The target is a DNA-binding transcriptional regulator of the MarR family: MNKRIITEMEKYGMEGIVTSHGDILDALNHRGKMTMAEVAAAIGKDKSTVTALVEKLVRLGYVAKERDAVDTRIIYVTLTPKGNDLKPAFNKISKEVLEAFYTGISEEEKEVLCGLLNRIYSNL

The starting design is an 85-residue minibinder: SLKKFTFGLAAIVEAPIELKRSTTVASKKRILSDAADVLKKEYGDDNRAVQGIVYRLRAAAETSDDKDFLEFSLLWNALRFIADV

Structure prediction before any mutation:
Amino acid sequence: MNKRIITEMEKYGMEGIVTSHGDILDALNHRGKMTMAEVAAAIGKDKSTVTALVEKLVRLGYVAKERDAVDTRIIYVTLTPKGNDLKPAFNKISKEVLEAFYTGISEEEKEVLCGLLNRIYSNL
Amino acid sequence: SLKKFTFGLAAIVEAPIELKRSTTVASKKRILSDAADVLKKEYGDDNRAVQGIVYRLRAAAETSDDKDFLEFSLLWNALRFIADV
Repeated sequence: MNKRIITEMEKYGMEGIVTSHGDILDALNHRGKMTMAEVAAAIGKDKSTVTALVEKLVRLGYVAKERDAVDTRIIYVTLTPKGNDLKPAFNKISKEVLEAFYTGISEEEKEVLCGLLNRIYSNL
Repeated sequence: SLKKFTFGLAAIVEAPIELKRSTTVASKKRILSDAADVLKKEYGDDNRAVQGIVYRLRAAAETSDDKDFLEFSLLWNALRFIADV
């Protein structure tokens, strides 16, 4: 699954980006401006991992960092115009990967599968 | 565990079907918040990847009025669940 996601991301010119970068971009699409602590919560990673991920996105021009004017220990992360332009690509990547996952499976079969999985879960 | 994985897979199959059937921003928001609530209930605070998914689904449901962005958020987080949980 992750390899397929990365492969699709590369088709849209996002080489050297991992799925956790996508999580950051998704969160920023909705929140607009986030502290580094909020980014860590949003992607479920530790502080050092978040720092490295954010620095990569800054280097690629997708996000920007700025320090809070009052409490300089707080760093905010925002999307640049370049980062905002990735929205259509991520939507298409998501649809393409899920389509591949469901290859040859009808909507009716998905509903049957969901019901069966819920029954199995209830027995566990 | 197998139980948590089976539940996550069922949620991921069900939520996209519900999203396709939904026609309004309000109903799409409800689908995202319901998915987040189910994941929070089943995983609590025990899995950082799930915590991130819950956060992002709730953020989208609270702040977006764009049907395409709501669909994107659900699909992206469904993929992330399959990959990391």

The site is mostly helical. Binder helix 1 lies along the target from Tyr102 to Leu124, while helices 3 and 4 cover acidic Asp23 and Asp26, the stretch from Lys87 to Leu98, and nearby surfaces. All structures and outcomes here are computed, and none has been confirmed by experiment. Each mutant is made from the running best and compared with it.

## Mutant 1

Q: How does the F7K mutant stack up against the starting design on predicted binding?

A: Far ahead. Phe7, in binder helix 1, rests against target Tyr121. Lysine keeps that contact and adds a hydrogen bond to target Asn118, probably suiting the spot because it pairs a long carbon stem with a polar tip. F7K is carried forward.

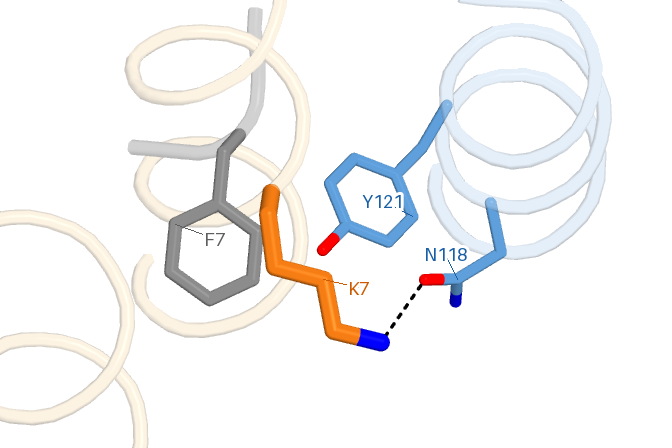
F7K beside target Asn118 and Tyr121, with the old side chain gray, the new one orange and target residues blue. These views use one predicted model apiece and draw its polar contacts as dashes; a bond that most other predictions lack is treated as absent in the text.

## Mutant 2

Q: How do P16D, F69D and F72A alter modelled recognition of the target?

A: It improves. In helix 1, Pro16 has no steady partner, whereas Asp16 forms a salt bridge with target Lys110, despite nearby Glu107. In helix 4, Asp69 trades phenylalanine's contacts with target Asn29 and His30 for a salt bridge to Lys87. Ala72 keeps target Asn91 but gives up Asp26 and Phe90. The charge pairs may explain the gain, though no mutation is isolated. All three are kept.

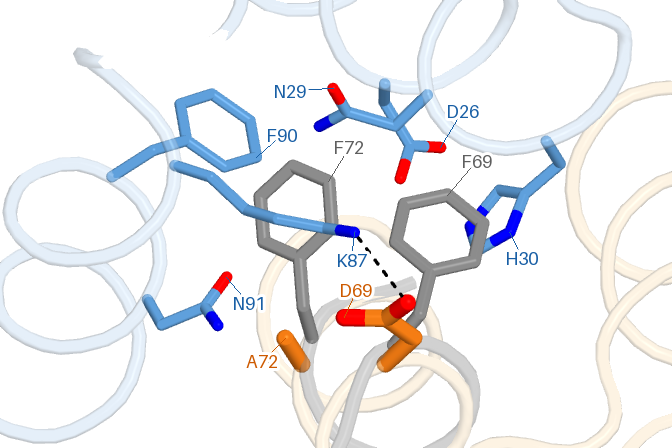
F69D and F72A with target Asp26, Asn29, His30, Lys87, Phe90 and Asn91.

## Mutant 3

Q: Is the predicted effect of R56N and D68T on affinity positive, negative or null?

A: Negative. Arg56, in helix 3, forms salt bridges with target Asp23 and Asp26. Asparagine keeps the hydrogen bond to the target's Ala42 backbone but loses both bridges, which probably outweighs Thr68's closer contact with target Asn91. Neither mutation is kept.

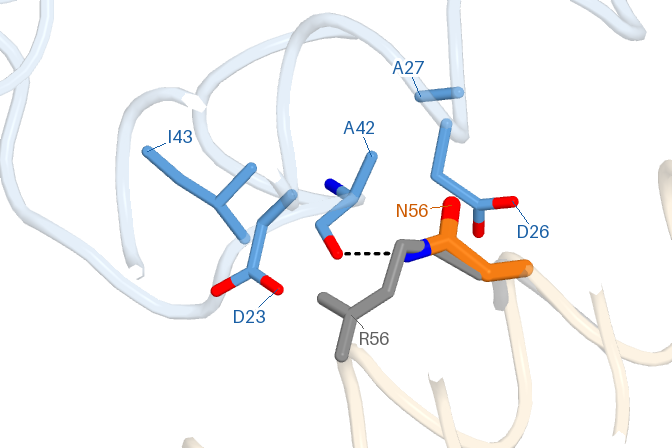
R56N with target Asp23, Asp26, Ala27 and Ala42.

## Mutant 4

Q: Is the mutant with K3E, A10R and R21K predicted to bind more strongly?

A: No, far more weakly. Along helix 1, Glu3 loses target Tyr121, while Lys21 preserves the bridge to target Glu111. Ala10 touches only target Leu117, but arginine spreads onto Cys114 and Asn118, and binder Lys7 loses its bond to Asn118. Crowding is one possible cause. The running best stands.

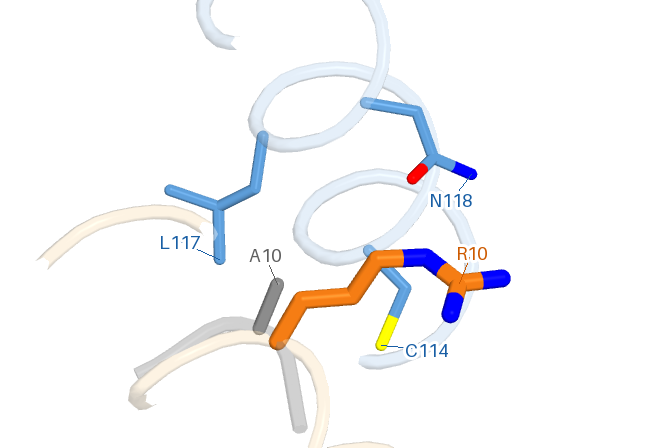
A10R with target Cys114, Leu117 and Asn118.

## Mutant 5

Q: Where do W76D and R80L place the binder against the running best on predicted binding?

A: Far behind. Trp76, in helix 4, nestles among target Ile5, Thr19, Gly22, Asp26 and Phe90 and hydrogen-bonds to Asp23. Aspartate exchanges all this for a bond to target Ser94 and puts negative charge near Asp26. Leu80 loses arginine's salt bridge to target Asp23 and bonds to Asn2 and Thr19. Either loss could be costly, and both mutations are dropped.

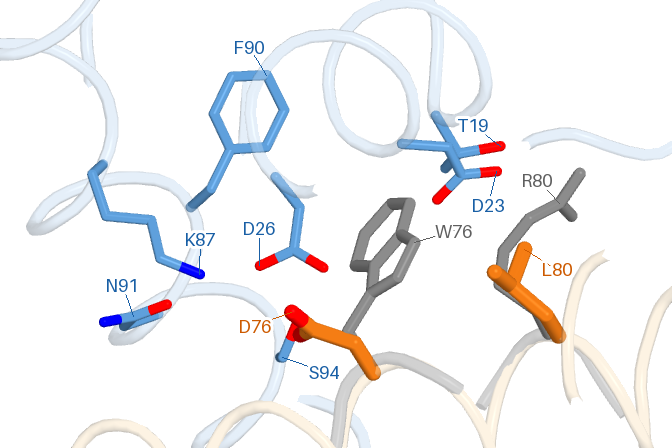
W76D and R80L with target Thr19, Asp23, Asp26, Phe90 and Ser94.

## Mutant 6

Q: What do L9A, A10L and S73Y do to modelled recognition?

A: It worsens sharply. Ala9 scarcely reaches target Leu117, which leucine covers. Leu10 extends to target Cys114 and Asn118 and, as with Arg10, binder Lys7's hydrogen bond disappears. In helix 4, Tyr73 leans on target Asn29 and His30 but lacks serine's bond to Asp26. Each may contribute, and none is kept.

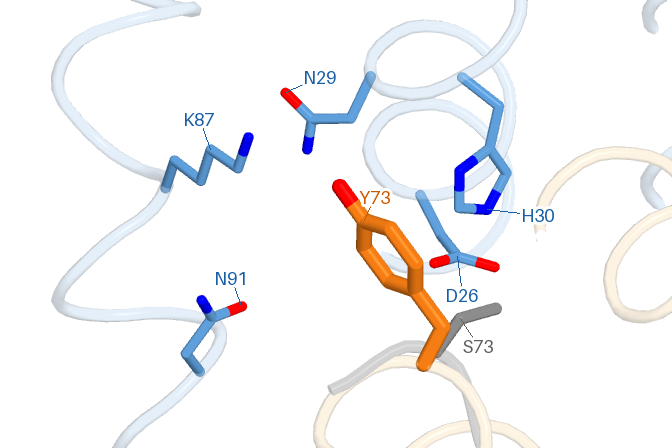
S73Y with target Asp26, Asn29 and His30.

## Mutant 7

Q: Does I82L have a positive, negative or null effect on computed affinity?

A: Essentially null. At this helix 4 position, both side chains touch target Met1 and Phe101, as might be expected of two hydrophobic residues of equal size. Ile82 stays.

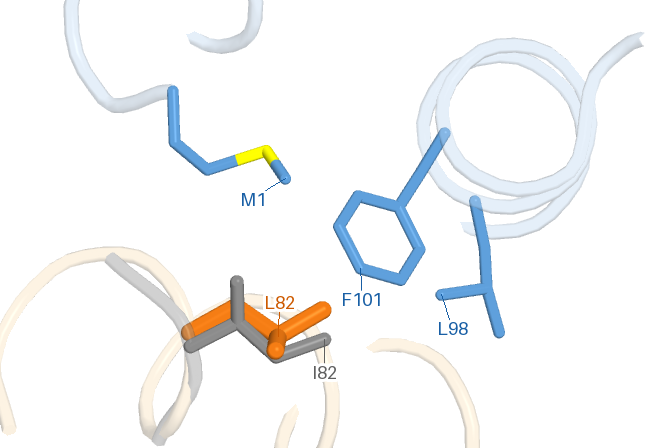
I82L with target Met1, Leu98 and Phe101.

## Mutant 8

Q: Is R80W predicted to strengthen binding?

A: No, it appears to weaken it. Tryptophan still touches target Thr19 and hydrogen-bonds to Asp23, but arginine's salt bridge and its bonds to target Asn2 and Thr19 are gone. Binder Ser73 and Asn77 also lose their bonds to target Asp26. This acidic patch seems to prefer a positive charge, and Arg80 stays.

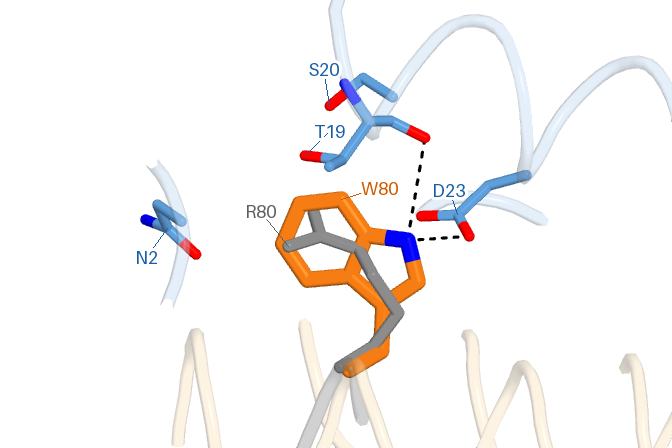
R80W with target Asn2, Thr19, Ser20 and Asp23.

## Mutant 9

Q: How does the mutant with R21E, L79V and D84L compare with the running best on predicted binding?

A: Roughly level. Glu21 replaces a salt bridge to target Glu111 with a like-charge pairing. In helix 4, Val79 holds target Ile5, Val97 and Leu98 but loses Met1 and Ser94, and position 84 makes little or no contact either way. The contacts do not explain why the losses cost so little. The running best is unchanged.

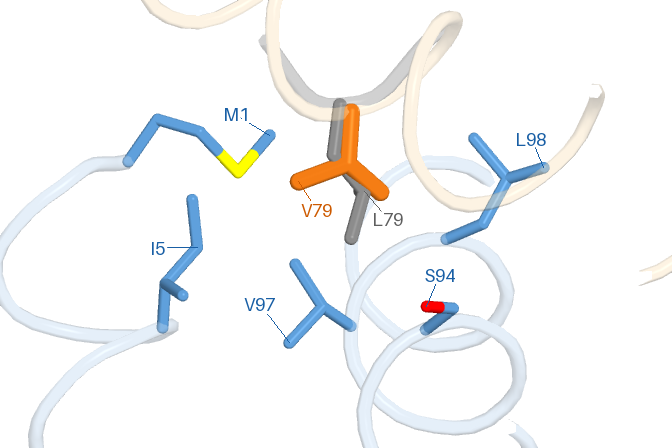
L79V with target Met1, Ile5, Ser94, Val97 and Leu98.

## Mutant 10

Q: How do K3F and W76R change predicted recognition?

A: It worsens. Arg76 forms a salt bridge with target Asp23 and bonds to the backbone of Thr19 and Gly22, but abandons tryptophan's contacts with Ile5 and Phe90. Binder Phe3 loses target Tyr121. The new polar contacts apparently cannot repay the lost packing, and neither mutation is kept.

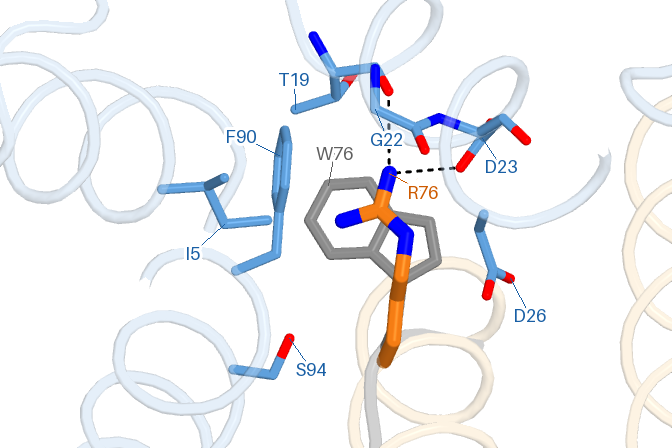
W76R with target Ile5, Thr19, Gly22, Asp23, Asp26 and Phe90.

## Mutant 11

Q: Is the expected effect of R21K alone on affinity positive, negative or null?

A: About null. Lysine pairs with target Glu111 just as arginine does, suggesting that mutant 4's decline comes from K3E, A10R or both. Arg21 stays.

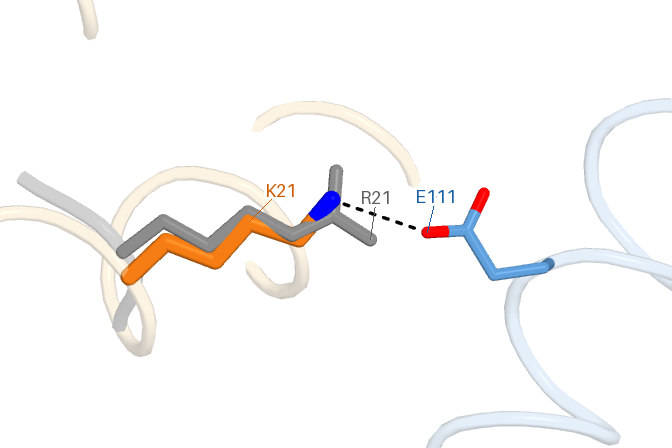
R21K with target Glu111.

## Mutant 12

Q: Is the mutant with A72D and L75A predicted to bind more tightly?

A: Yes. Ala72 simply touches target Asn91, while aspartate adds a hydrogen bond to it and a salt bridge to Lys95. One turn along helix 4, shortening Leu75 keeps target Ser94 but releases Lys95 and Leu98. The smaller residue may leave that lysine room to pair, though the two effects are not separated. Both are carried forward.

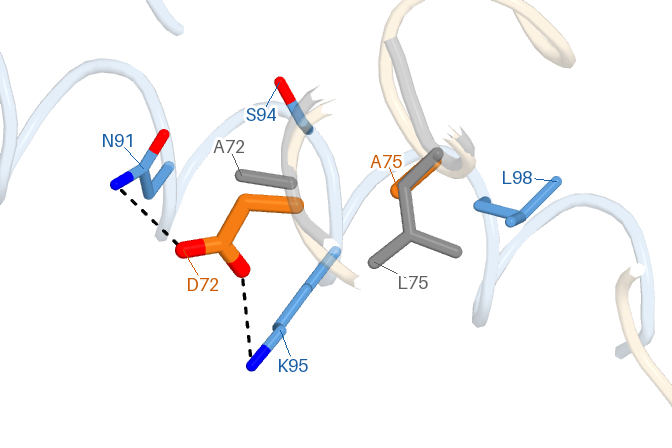
A72D and L75A with target Asn91, Ser94, Lys95 and Leu98.

## Mutant 13

Q: How does D69Y fare against the running best on modelled binding?

A: It falls behind. Asp69 now hydrogen-bonds to target Asn29 and His30 as well as pairing with Lys87. Tyrosine only grazes this surface, which suggests that a compact acid fits better than a large neutral ring. Asp69 stays.

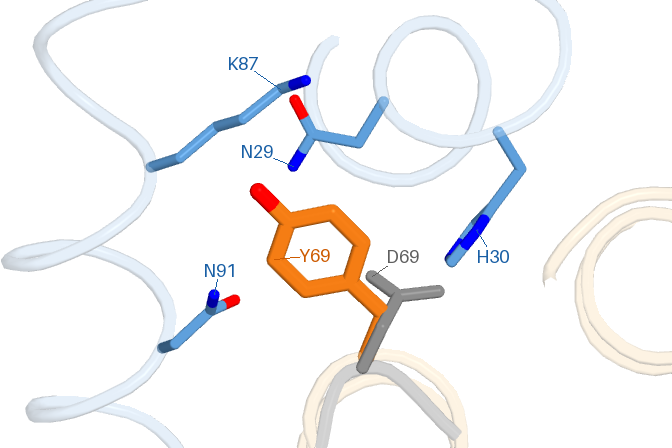
D69Y with target Asn29, His30, Lys87 and Asn91.

## Mutant 14

Q: What happens to predicted recognition with D72N and I82A?

A: It worsens. Asn72 keeps the hydrogen bond to target Asn91 but, being neutral, loses the bridge to Lys95. Ala82 largely withdraws from target Phe101. Lost charge, lost hydrophobic contact or both could be responsible. Neither mutation is kept.

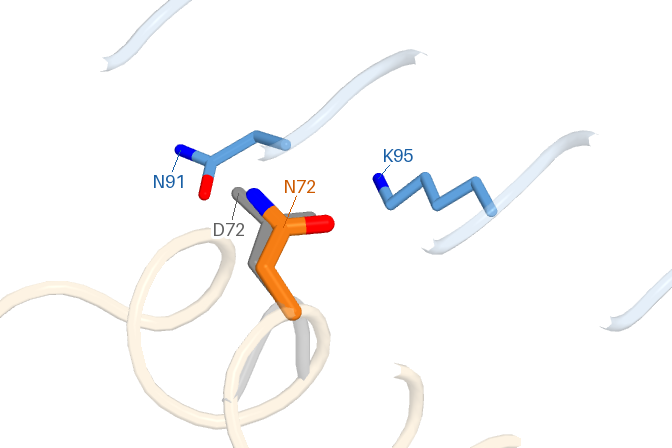
D72N with target Asn91 and Lys95.

## Mutant 15

Q: Are Y55A and D69L together positive, negative or null for computed affinity?

A: Negative. Tyr55, in helix 3, lies across target Arg31, Met34, Ala41 and Ala42, a surface alanine hardly reaches. Leu69 cannot make aspartate's hydrogen bonds or salt bridge. Both losses plausibly matter, and the running best stands.

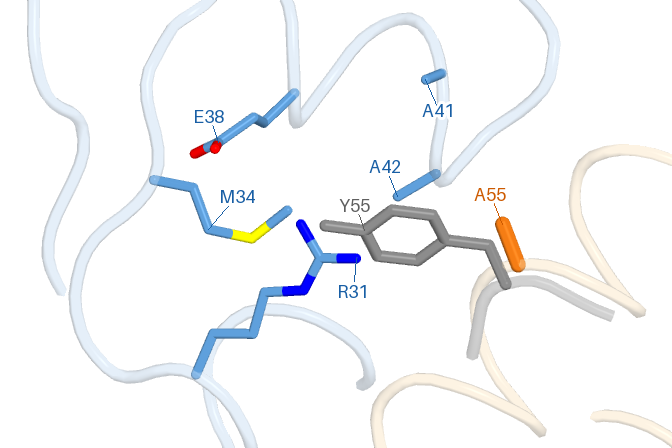
Y55A with target Arg31, Met34, Ala41 and Ala42.

## Mutant 16

Q: Is the Y55N mutant expected to bind more strongly?

A: No, more weakly. Asparagine gains a hydrogen bond to the backbone of target Ala41 but gives up the ring's broad contact. Tested alone, this mutation suggests that covering the surface is worth more than the new bond. Tyr55 stays.

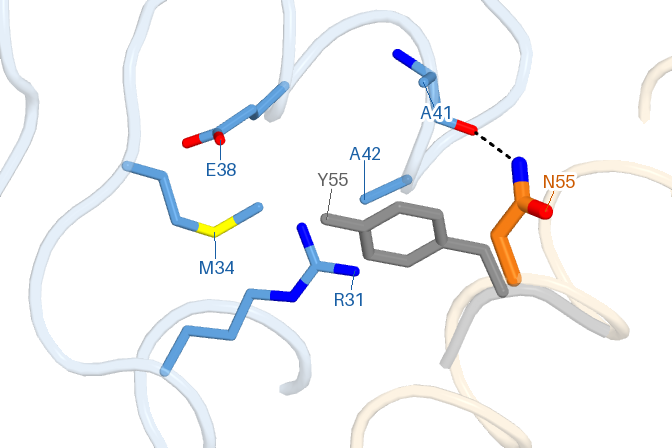
Y55N with target Arg31, Met34, Ala41 and Ala42.

## Mutant 17

Q: How does the mutant with G52A, E62M and A75L stack up on predicted binding?

A: Behind the running best. In helix 3, Ala52 settles against target Ile43, which glycine only brushes, while Met62 forfeits the salt bridge to target Arg31. Leu75 contacts target Lys95 instead of Ser94. The lost bridge is a plausible but unisolated cause. None is kept.

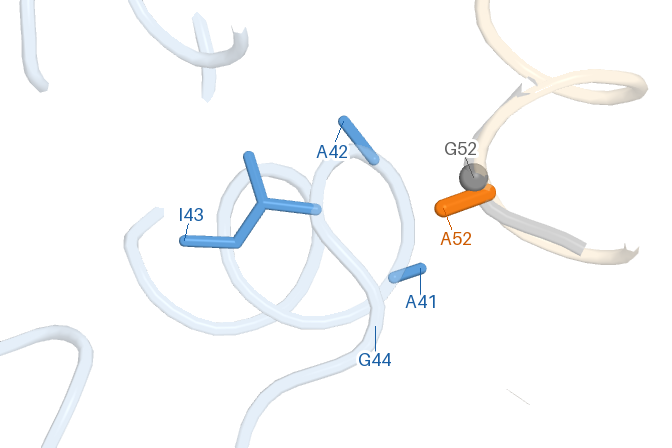
G52A with target Ala41, Ala42, Ile43 and Gly44.

## Mutant 18

Q: How do A60V, A61V and A78F affect modelled recognition?

A: It worsens. In helix 3, Val60 still touches target His30 and position 61 still has no steady partner. In helix 4, Phe78 reaches beyond target Leu98 to Phe101 and Tyr102, yet binder Lys7 loses its bond to target Asn118, and binder Val13 leaves target Lys110. The added bulk may shift helix 1. None is kept.

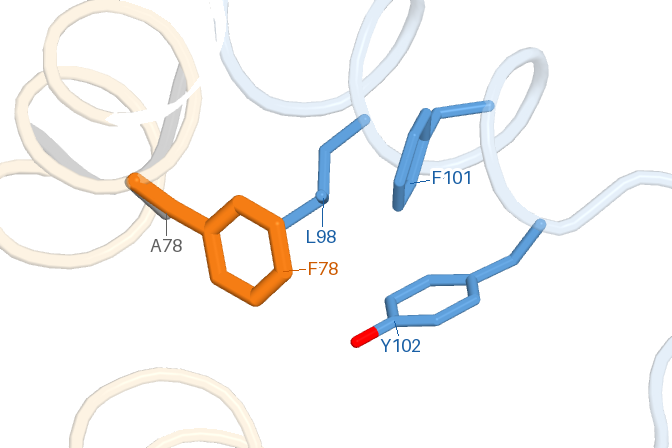
A78F with target Leu98, Phe101 and Tyr102.

## The overall best

Mutant 12 is the overall best and is predicted to bind far better than the starting design, from which it differs by F7K, P16D, F69D, F72D and L75A.

Its sequence is: SLKKFTKGLAAIVEADIELKRSTTVASKKRILSDAADVLKKEYGDDNRAVQGIVYRLRAAAETSDDKDDLEDSLAWNALRFIADV

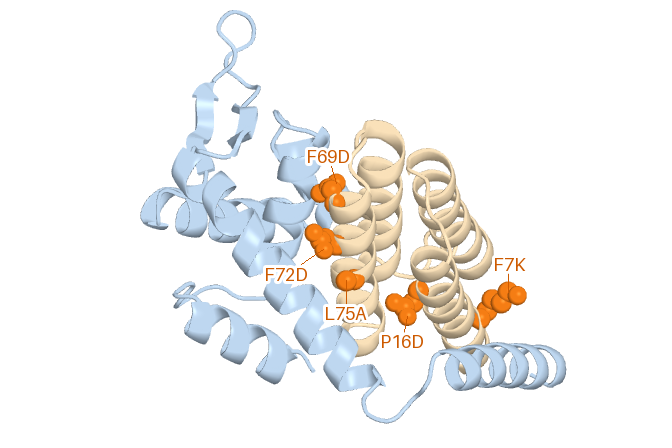
The final complex, with the target pale blue, the binder pale orange and side chains that differ from the start as orange spheres.

## What this target wants

On binder helix 1, the predictions favor Lys7, which both touches target Tyr121 and bonds to Asn118. On helices 3 and 4 they favor broad aromatic contact, with Tyr55 over target Met34 and its neighbours and Trp76 against target Ile5 and Phe90.

They also favor matching local charge. Binder Arg56 and Arg80 face the acidic patch around target Asp23, while binder Asp16, Asp69 and Asp72 meet target Lys110, Lys87 and Lys95 respectively. Single mutations support the choices at binder positions 7, 55, 69 and 80, and the rest are inferred from combined mutants.

Binder position 21 appears tolerant, and position 82 accepts leucine as well as isoleucine. The predictions argue against shrinking the aromatic anchors or neutralising the charges at binder positions 56, 69, 72 and 80. More tentatively, they argue against bulk at binder Ala10 and Ala78, where extra contacts come with the loss of Lys7's hydrogen bond.